# Reshaping a minibinder against MarR

The surface this binder covers on MarR, a bacterial DNA-binding transcriptional repressor, centers on a helix where small nonpolar side chains lie among charged and polar ones. The 86-residue minibinder meets it mainly with its second and third helices.

Target sequence: MAQQNLADVLGLWHRALVSSVRHDAPDLTTRQMAILLSVYTTSPPHTVRGLAAELGVAKPVITRALDSLSVHGYLKRKRDEKDRRSVLVQRTVKGAVYLSEFRDSVVRAGEPQRPQADHTAQTPAQAL

Starting binder: SKKMQKKTKKKLKKNAKMLKKLFKKLKKAGSGSKAHKKAMKKAYEIKDAYMRLYRKFQSALANGEDRYAEIYGALQFMEKEIKDAE

Predicted complex (target, then binder):
């Protein structure tokens, strides 16, 4: 049970990554993907300072990752009008579509090819 | 939900109209400038995103999947980006 659950989790990750490669998805670093998911799956506002605290890294590390993500068009930055020293990190339609398609890949990777009961019970040679 | 489905359909129609106006405006301005080329590239990126969201909406209808809030949220970002590009 525990070993199957581990294999299922790693299998899910494996199939999702292979799907991403096959669809020519941009090669995002682990840090870039973590930032992207944080911005799109948690409640705004998102700031450079807040992301640095969340990921446990220095602000320049966040800024460098945001530069790369902005080149892809997945995020944009805006100065906070209430605090001009704060930089807001905002969603884009292109980023939302990218993550929606990534979500679809994860869902497909989580779908069984056939029920486990069918696979274990279906071999006619074994039944005979 | 059914309420969210109707809202999303309306937002799709609104964004389609706004996107058509954006392309019409950019074609009228017609320029070889770097700024104009960048604006055209952005407009085509938005159009591609629209088409992908439209297909996701149709798939959600066909499969009975409640993905309307997700699609609606992306269309709100699109609306803002179209307005910013005008």
């Amino acid at each position: 049970m525990a070993q199957q659950n581990l294999a299922d989790v790693l299998g899910l990750w494996h199939r999702a990554l292979v799907s991403s490669v096959r669809h020519d998805a941009p090669d995002l670093t682990t840090r870039q993907m973590a930032i992207l998911l944080s911005v799109y799956t948690t409640s705004p506002p998102h700031t450079v300072r807040g992301l640095a605290a969340e990921l446990g890294v220095a602000k320049p590390v966040i800024t460098r990752a945001l530069d790369s993500l902005s080149v892809h068009g997945y995020l944009k930055r805006k100065r906070d009008e209430k605090d001009r020293r704060s930089v807001l990190v905002q969603r884009t339609v292109k980023g939302a579509v990218y993550l929606s398609e990534f979500r679809d890949s994860v869902v497909r990777a989580g779908e069984p090819q056939r029920p486990q009961a069918d696979h274990t019970a279906q071999t006619p040679a074994q039944a005979l | 939900s059914k309420k969210m489905q109707k809202k999303t359909k309306k937002k799709l129609k609104k964004n389609a109209k706004m996107l058509k106006k954006l392309f019409k405006k950019l074609k009228k301005a017609g320029s070889g400038s770097k700024a104009h080329k960048k604006a055209m590239k952005k407009a085509y990126e938005i159009k591609d995103a629209y088409m992908r969201l439209y297909r996701k909406f149709q798939s959600a209808l066909a499969n009975g999947e409640d993905r309307y809030a997700e699609i609606y949220g992306a269309l709100q970002f699109m609306e803002k980006e179209i307005k910013d590009a005008e």

All structures and outcomes here are computed, not measured. Each variant is built on and compared with the best design so far, initially the starting binder. Target residues are marked as MarR's; all others belong to the binder.

## Variant 1

Q: What are glutamate in place of Arg67 and lysine in place of Ala74 likely to do to binding?

A: Likely diminish it greatly. Arg67, in a loop, hydrogen-bonds to MarR Ser100 and forms a salt bridge with MarR Asp104, which glutamate may repel. Lysine brings charge near MarR's nonpolar Val93 and Ala96. Without a reliable model of the new complex, both explanations remain guesses.

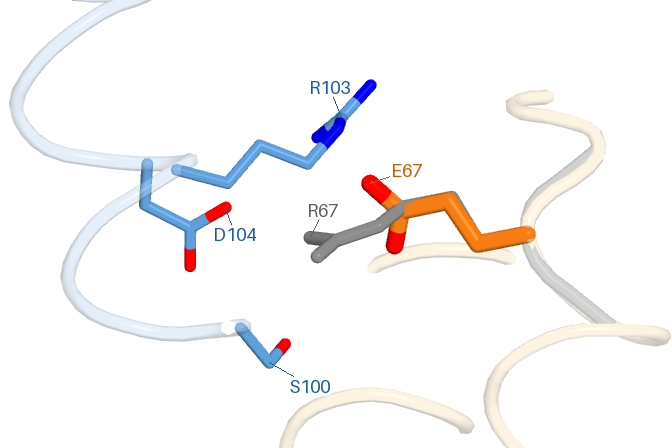
Glutamate (orange) in place of Arg67 (gray), overlaid on the earlier pose beside MarR Ser100, Arg103 and Asp104 (blue). Only one of the repeated predictions is pictured each time, with dashes for its possible hydrogen bonds; the discussion ignores those that don't recur across predictions.

## Variant 2

Q: What impact do leucine in place of Arg67 and threonine in place of Glu81 have?

A: Predicted binding strength drops sharply, and the binder's placement becomes uncertain. Leucine cannot form Arg67's salt bridge. On helix 3, threonine may be too short to repeat Glu81's hydrogen bond to the backbone of MarR Val93.

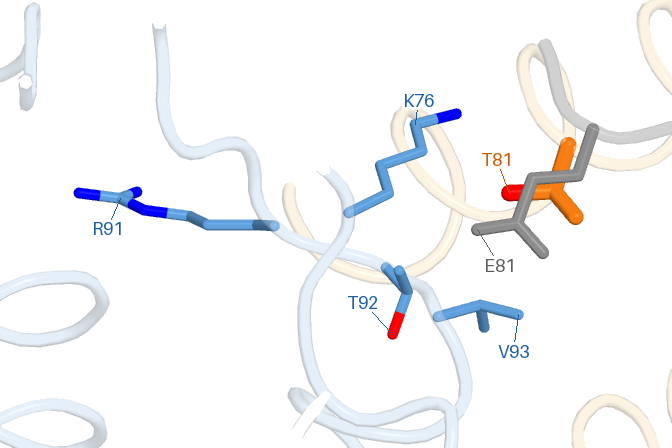
Threonine in place of Glu81, overlaid on the earlier pose beside MarR Thr92 and Val93.

## Variant 3

Q: How does binding shift, if at all, with aspartate in place of both Glu45 and Glu81?

A: It shifts far upward in the prediction, and both mutations carry forward. On helix 2, Asp45 keeps the salt bridge to MarR Lys94 and now also rests against it. Asp81 keeps the backbone hydrogen bond and gains a salt bridge to MarR Lys76, as does the binder's Asp84. Shorter acids may fit the spacing better, though neither mutation can be credited alone.

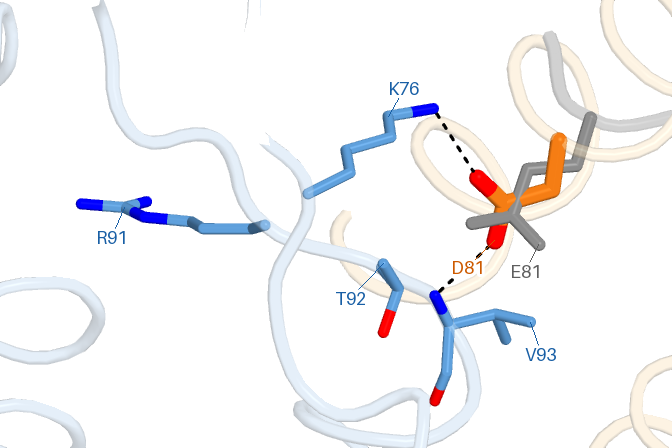
Aspartate in place of Glu81, with MarR Lys76, Thr92 and Val93.

## Variant 4

Q: Can glutamine in place of both Lys80 and Asp81 be regarded as beneficial?

A: No, it is predicted to be highly detrimental, leaving no dependable bound arrangement. Lys80 only grazes the target, so the likelier cause is losing the charge that pairs Asp81 with MarR Lys76.

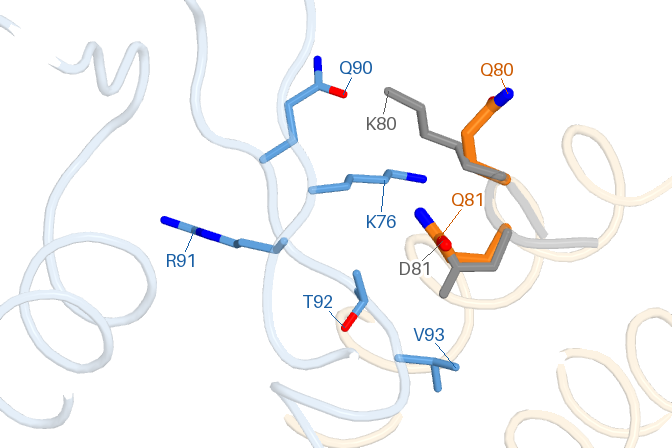
Glutamines in place of Lys80 and Asp81, overlaid on the earlier pose beside MarR Lys76, Gln90 and Val93.

## Variant 5

Q: In what direction, if any, would glycine in place of Ala49 and alanine in place of Lys56 move binding?

A: Steeply downward, by prediction, with the docking unresolved. Glycine removes the methyl group lying against MarR Val93 and may loosen helix 2. Alanine cannot supply Lys56's polar links to MarR Ser100 and Asp104.

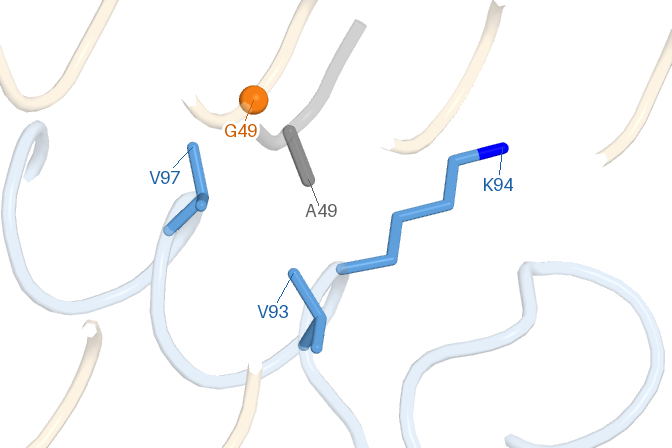
Glycine in place of Ala49, with MarR Val93, Lys94 and Val97.

## Variant 6

Q: What are serine in place of Asp45 and methionine in place of Arg52 likely to do to binding?

A: Likely diminish it. Serine gives up the salt bridge to MarR Lys94. Methionine, also on helix 2, preserves Arg52's packing against MarR Val97 and Glu101 but lacks its charge. Lys56 picks up a salt bridge to MarR Glu101, apparently too little to compensate.

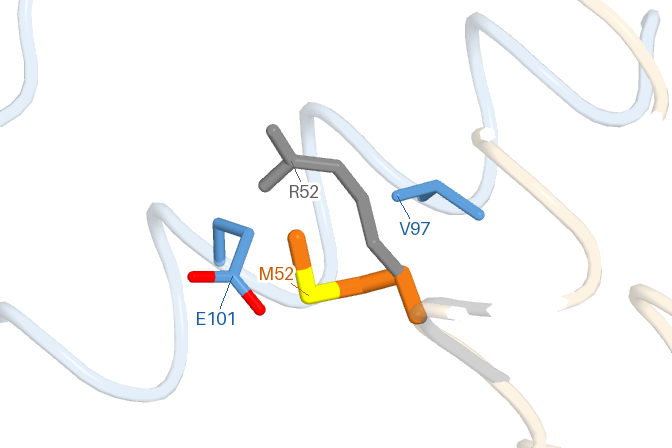
Methionine in place of Arg52, with MarR Val97 and Glu101.

## Variant 7

Q: What impact do glutamate in place of Asp45 and tyrosine in place of Glu70 have?

A: Predicted binding strength decreases greatly. On helix 3, Glu70's hydrogen bond to MarR Ser100 gives way to tyrosine contacts with MarR Ala96. The binder moves, Glu45 finds no lasting partner, and Ala49, Lys56 and Asp81 lose contacts. The bulky ring, the longer acid or both may displace it.

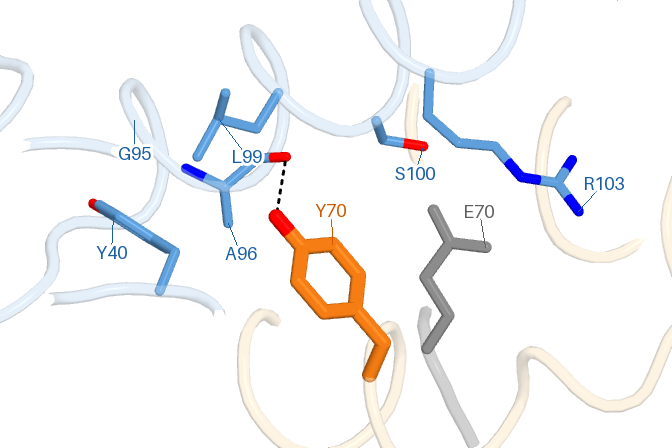
Tyrosine in place of Glu70, with MarR Ala96, Ser100 and Arg103.

## Variant 8

Q: How does binding shift, if at all, with leucine in place of both Phe77 and Met78?

A: Modelled binding shifts far downward. Both helix 3 leucines still touch MarR Val93, but position 77 no longer reaches MarR Ala96. The binder repositions, separating Asp45 from MarR Lys94 and Ala49 from MarR Val93. Shape seems to matter here as well as nonpolar character.

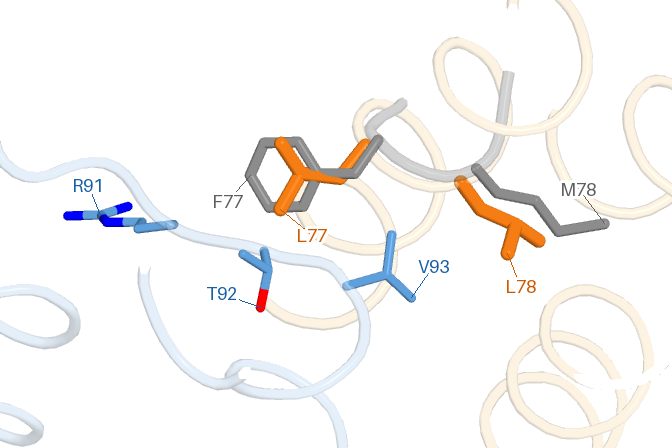
Leucines in place of Phe77 and Met78 beside MarR Arg91, Thr92 and Val93, with the old binder overlaid on the new pose.

## Variant 9

Q: Can asparagine in place of Tyr68 and leucine in place of Phe77 be regarded as beneficial?

A: No, they are predicted to be roughly inconsequential and are not kept. Position 68 has no lasting target contact either way. Leu77 again loses MarR Ala96 while holding MarR Arg91, Thr92 and Val93. This suggests that variant 8 suffers from its Met78 mutation or from the combination.

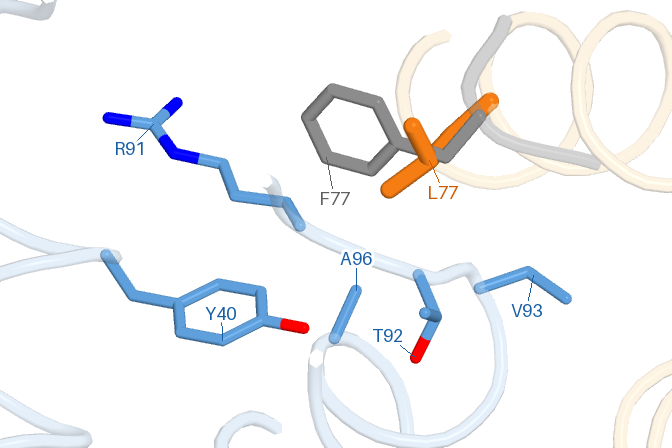
Leucine in place of Phe77, with MarR Arg91, Thr92, Val93 and Ala96.

## Variant 10

Q: In what direction, if any, would tyrosine in place of Ala49 and glutamine in place of Lys80 move binding?

A: Far downward, by prediction. Tyrosine spreads over MarR Val93, Lys94 and Val97, but Asp45 loses its salt bridge and Arg52 its packing against MarR Glu101. Position 80 stays peripheral, so the ring probably crowds out more useful contacts than it adds.

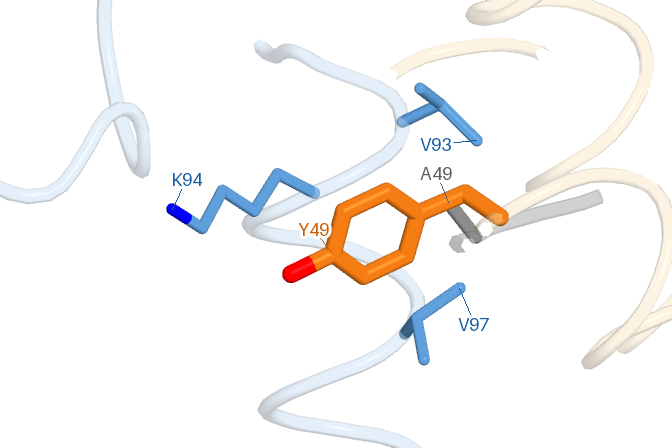
Tyrosine in place of Ala49, with MarR Val93, Lys94 and Val97.

## Variant 11

Q: What are serine in place of Asp45 and valine in place of Met78 likely to do to binding?

A: Likely diminish it severely, and no convincing complex emerges. Serine lacks the charge to pair with MarR Lys94. Short, branched valine suits helices less well than methionine and may not reach MarR Val93.

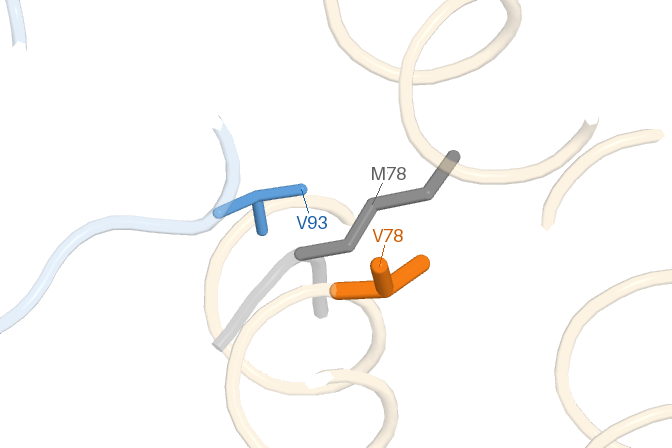
Valine in place of Met78, with MarR Val93.

## Variant 12

Q: What impact do isoleucine in place of Phe77 and valine in place of Asp81 have?

A: Computed binding strength falls steeply, with the binder's position in doubt. Isoleucine probably covers less of the target than the phenylalanine ring. Valine's side chain can neither pair with MarR Lys76 nor hydrogen-bond to the backbone of MarR Val93.

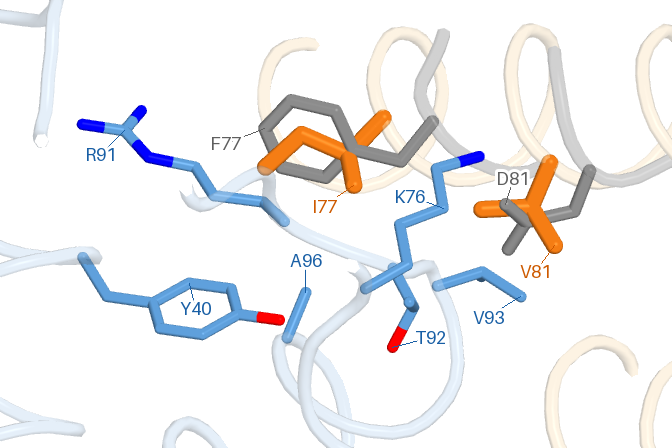
Isoleucine in place of Phe77 and valine in place of Asp81, overlaid on the earlier pose beside MarR Lys76, Val93 and Ala96.

## Variant 13

Q: How does binding shift, if at all, with methionine in place of Lys56 and leucine in place of Ala74?

A: Predicted binding shifts upward, and both mutations carry forward. Met56 trades polar links to MarR Ser100 and Asp104 for packing against MarR Glu101. On helix 3, Leu74 settles against MarR Ala96, which alanine only brushes. Elsewhere, Lys41 gains hydrogen bonds to the backbone of MarR Ser70 and Val71, while Asp81 stops pressing on MarR Thr92. Fuller nonpolar packing may explain the gain, but the mutations' shares are unknown.

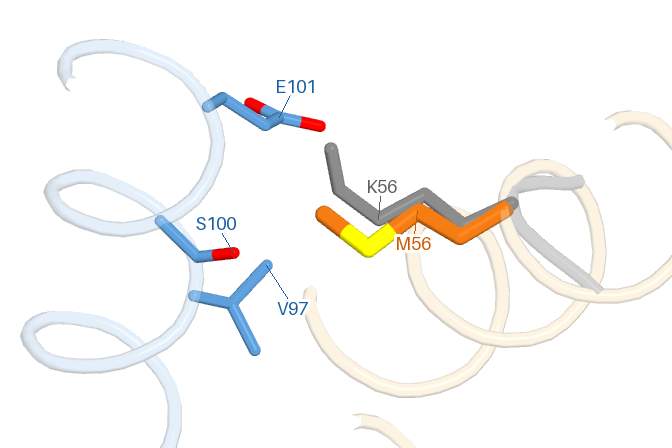
Methionine in place of Lys56 beside MarR Val97, Ser100 and Glu101, with the old binder overlaid on the new pose.

## Variant 14

Q: Can leucine in place of both Asn15 and Phe77 be regarded as beneficial?

A: No, it is predicted to be detrimental. Position 15, on helix 1, stays outside the interface. Leu77 now misses MarR Arg91 as well as Ala96, and the binder's Asp48 leaves MarR Lys94. The tolerance for leucine in variant 9 may depend on the surrounding residues.

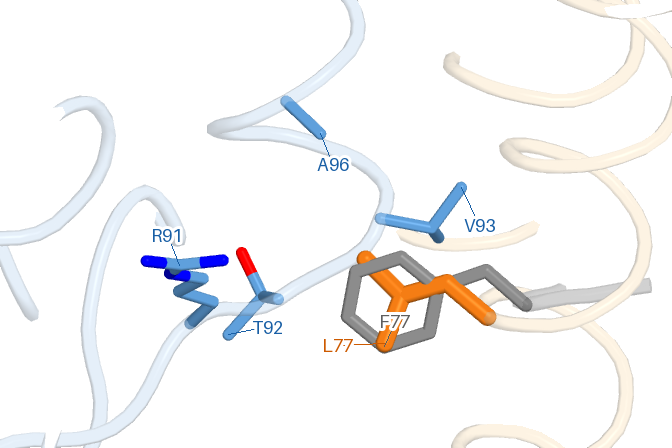
Leucine in place of Phe77, with MarR Arg91, Thr92, Val93 and Ala96.

## Variant 15

Q: In what direction, if any, would arginine in place of both Asp45 and Met78 move binding?

A: Sharply downward in the prediction, which cannot place the binder reliably. Arg45 probably repels MarR Lys94, the aspartate's partner, while Arg78 puts charge where methionine covers MarR's nonpolar Val93.

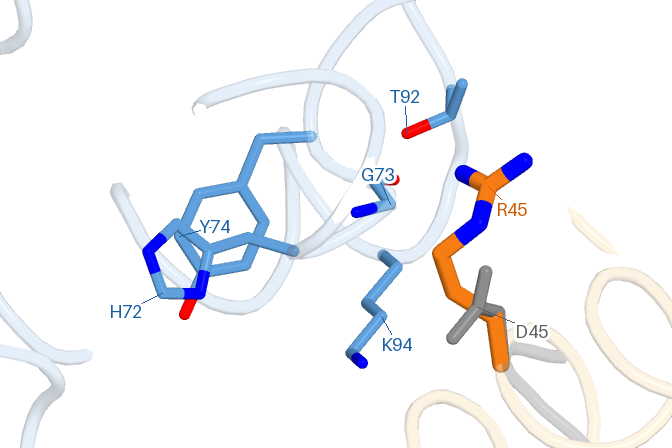
Arginine in place of Asp45, overlaid on the earlier pose beside MarR His72 and Lys94.

## Variant 16

Q: What are arginine in place of Asp45 and tryptophan in place of Ala49 likely to do to binding?

A: Likely diminish it greatly, leaving the bound geometry unclear. Besides the same charge reversal, tryptophan is probably too large for the space Ala49 occupies against MarR Val93 and Lys94.

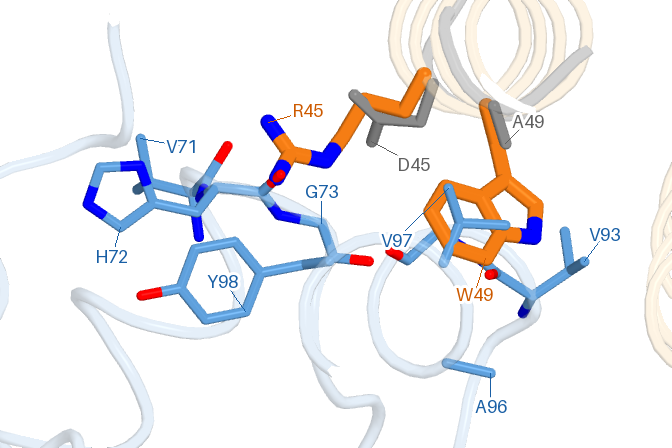
Arginine in place of Asp45 and tryptophan in place of Ala49, overlaid on the earlier pose beside MarR Val93, Lys94 and Val97.

## Variant 17

Q: What impact do histidine in place of Arg67 and valine in place of Phe77 have?

A: Expected binding strength decreases greatly. Histidine, shorter and mostly neutral, loses the salt bridge to MarR Asp104. Of the patch under Phe77, valine touches only MarR Val93, and Asp48 again leaves MarR Lys94. Both mutations plausibly contribute.

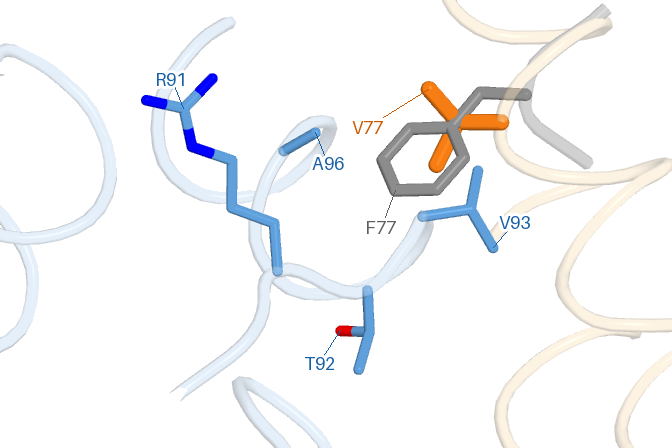
Valine in place of Phe77, with MarR Arg91, Thr92, Val93 and Ala96.

## Variant 18

Q: How does binding shift, if at all, with glutamate in place of Gln5 and alanine in place of Lys80?

A: Predicted binding essentially stays put, and neither mutation is kept. Position 5, on helix 1, has no consistent target partner. Alanine removes a positive charge near MarR Lys76, but any repulsion there appears minor.

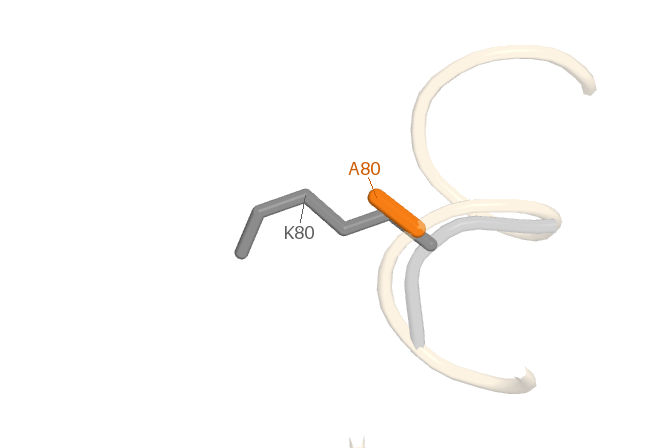
Alanine in place of Lys80, with no target residue close enough to draw.

## Variant 19

Q: Can histidine in place of Ala49 and leucine in place of Met78 be regarded as beneficial?

A: No, they are predicted to be strongly detrimental, yielding no trustworthy complex. Both original residues lie against MarR Val93. Histidine may crowd it, and branched leucine may fit less well than flexible methionine.

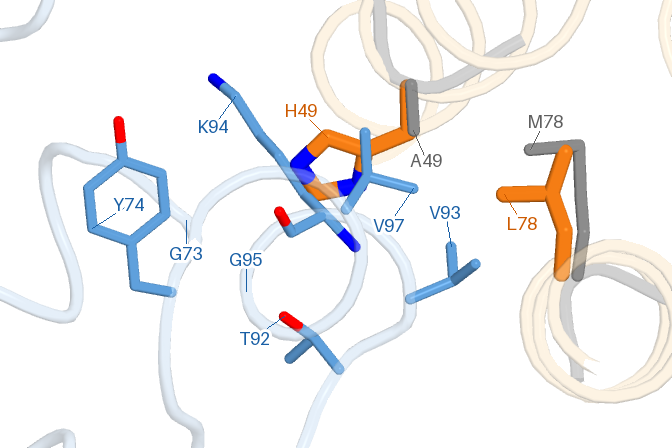
Histidine in place of Ala49 and leucine in place of Met78, overlaid on the earlier pose beside MarR Val93, Lys94 and Val97.

## The best design and what the predictions favor

Variant 13 is the best overall, with a confidently modelled interface and far better predicted binding than the start. It carries aspartate in place of Glu45 and Glu81, methionine in place of Lys56, and leucine in place of Ala74.

Final binder: SKKMQKKTKKKLKKNAKMLKKLFKKLKKAGSGSKAHKKAMKKAYDIKDAYMRLYRMFQSALANGEDRYAEIYGLLQFMEKDIKDAE

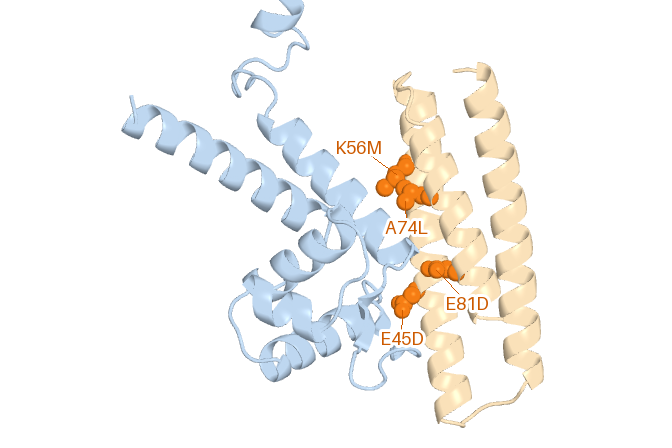
The final complex, with MarR pale blue, the binder pale orange and side chains that differ from the start as orange spheres.

The predictions favor a closely fitted nonpolar center over MarR Val93, Ala96 and Val97: small Ala49, aromatic Phe77 and flexible Met78, alongside Leu53 and Leu74, with Met56 nearby. Around it they favor complementary charges. Asp45 pairs with MarR Lys94, Arg52 with MarR Glu101, Arg67 with MarR Asp104, Glu70 with MarR Arg103, and Asp84 with MarR Lys76. Asp81 and Lys41 hydrogen-bond to the target's backbone.

Because the mutations come in pairs, advice on single positions is inferred. The predictions disfavor glycine or rings at 49, neutral or positive residues at 45, neutral residues at 81, replacing Arg67 or Met78, and, in most settings, shrinking Phe77.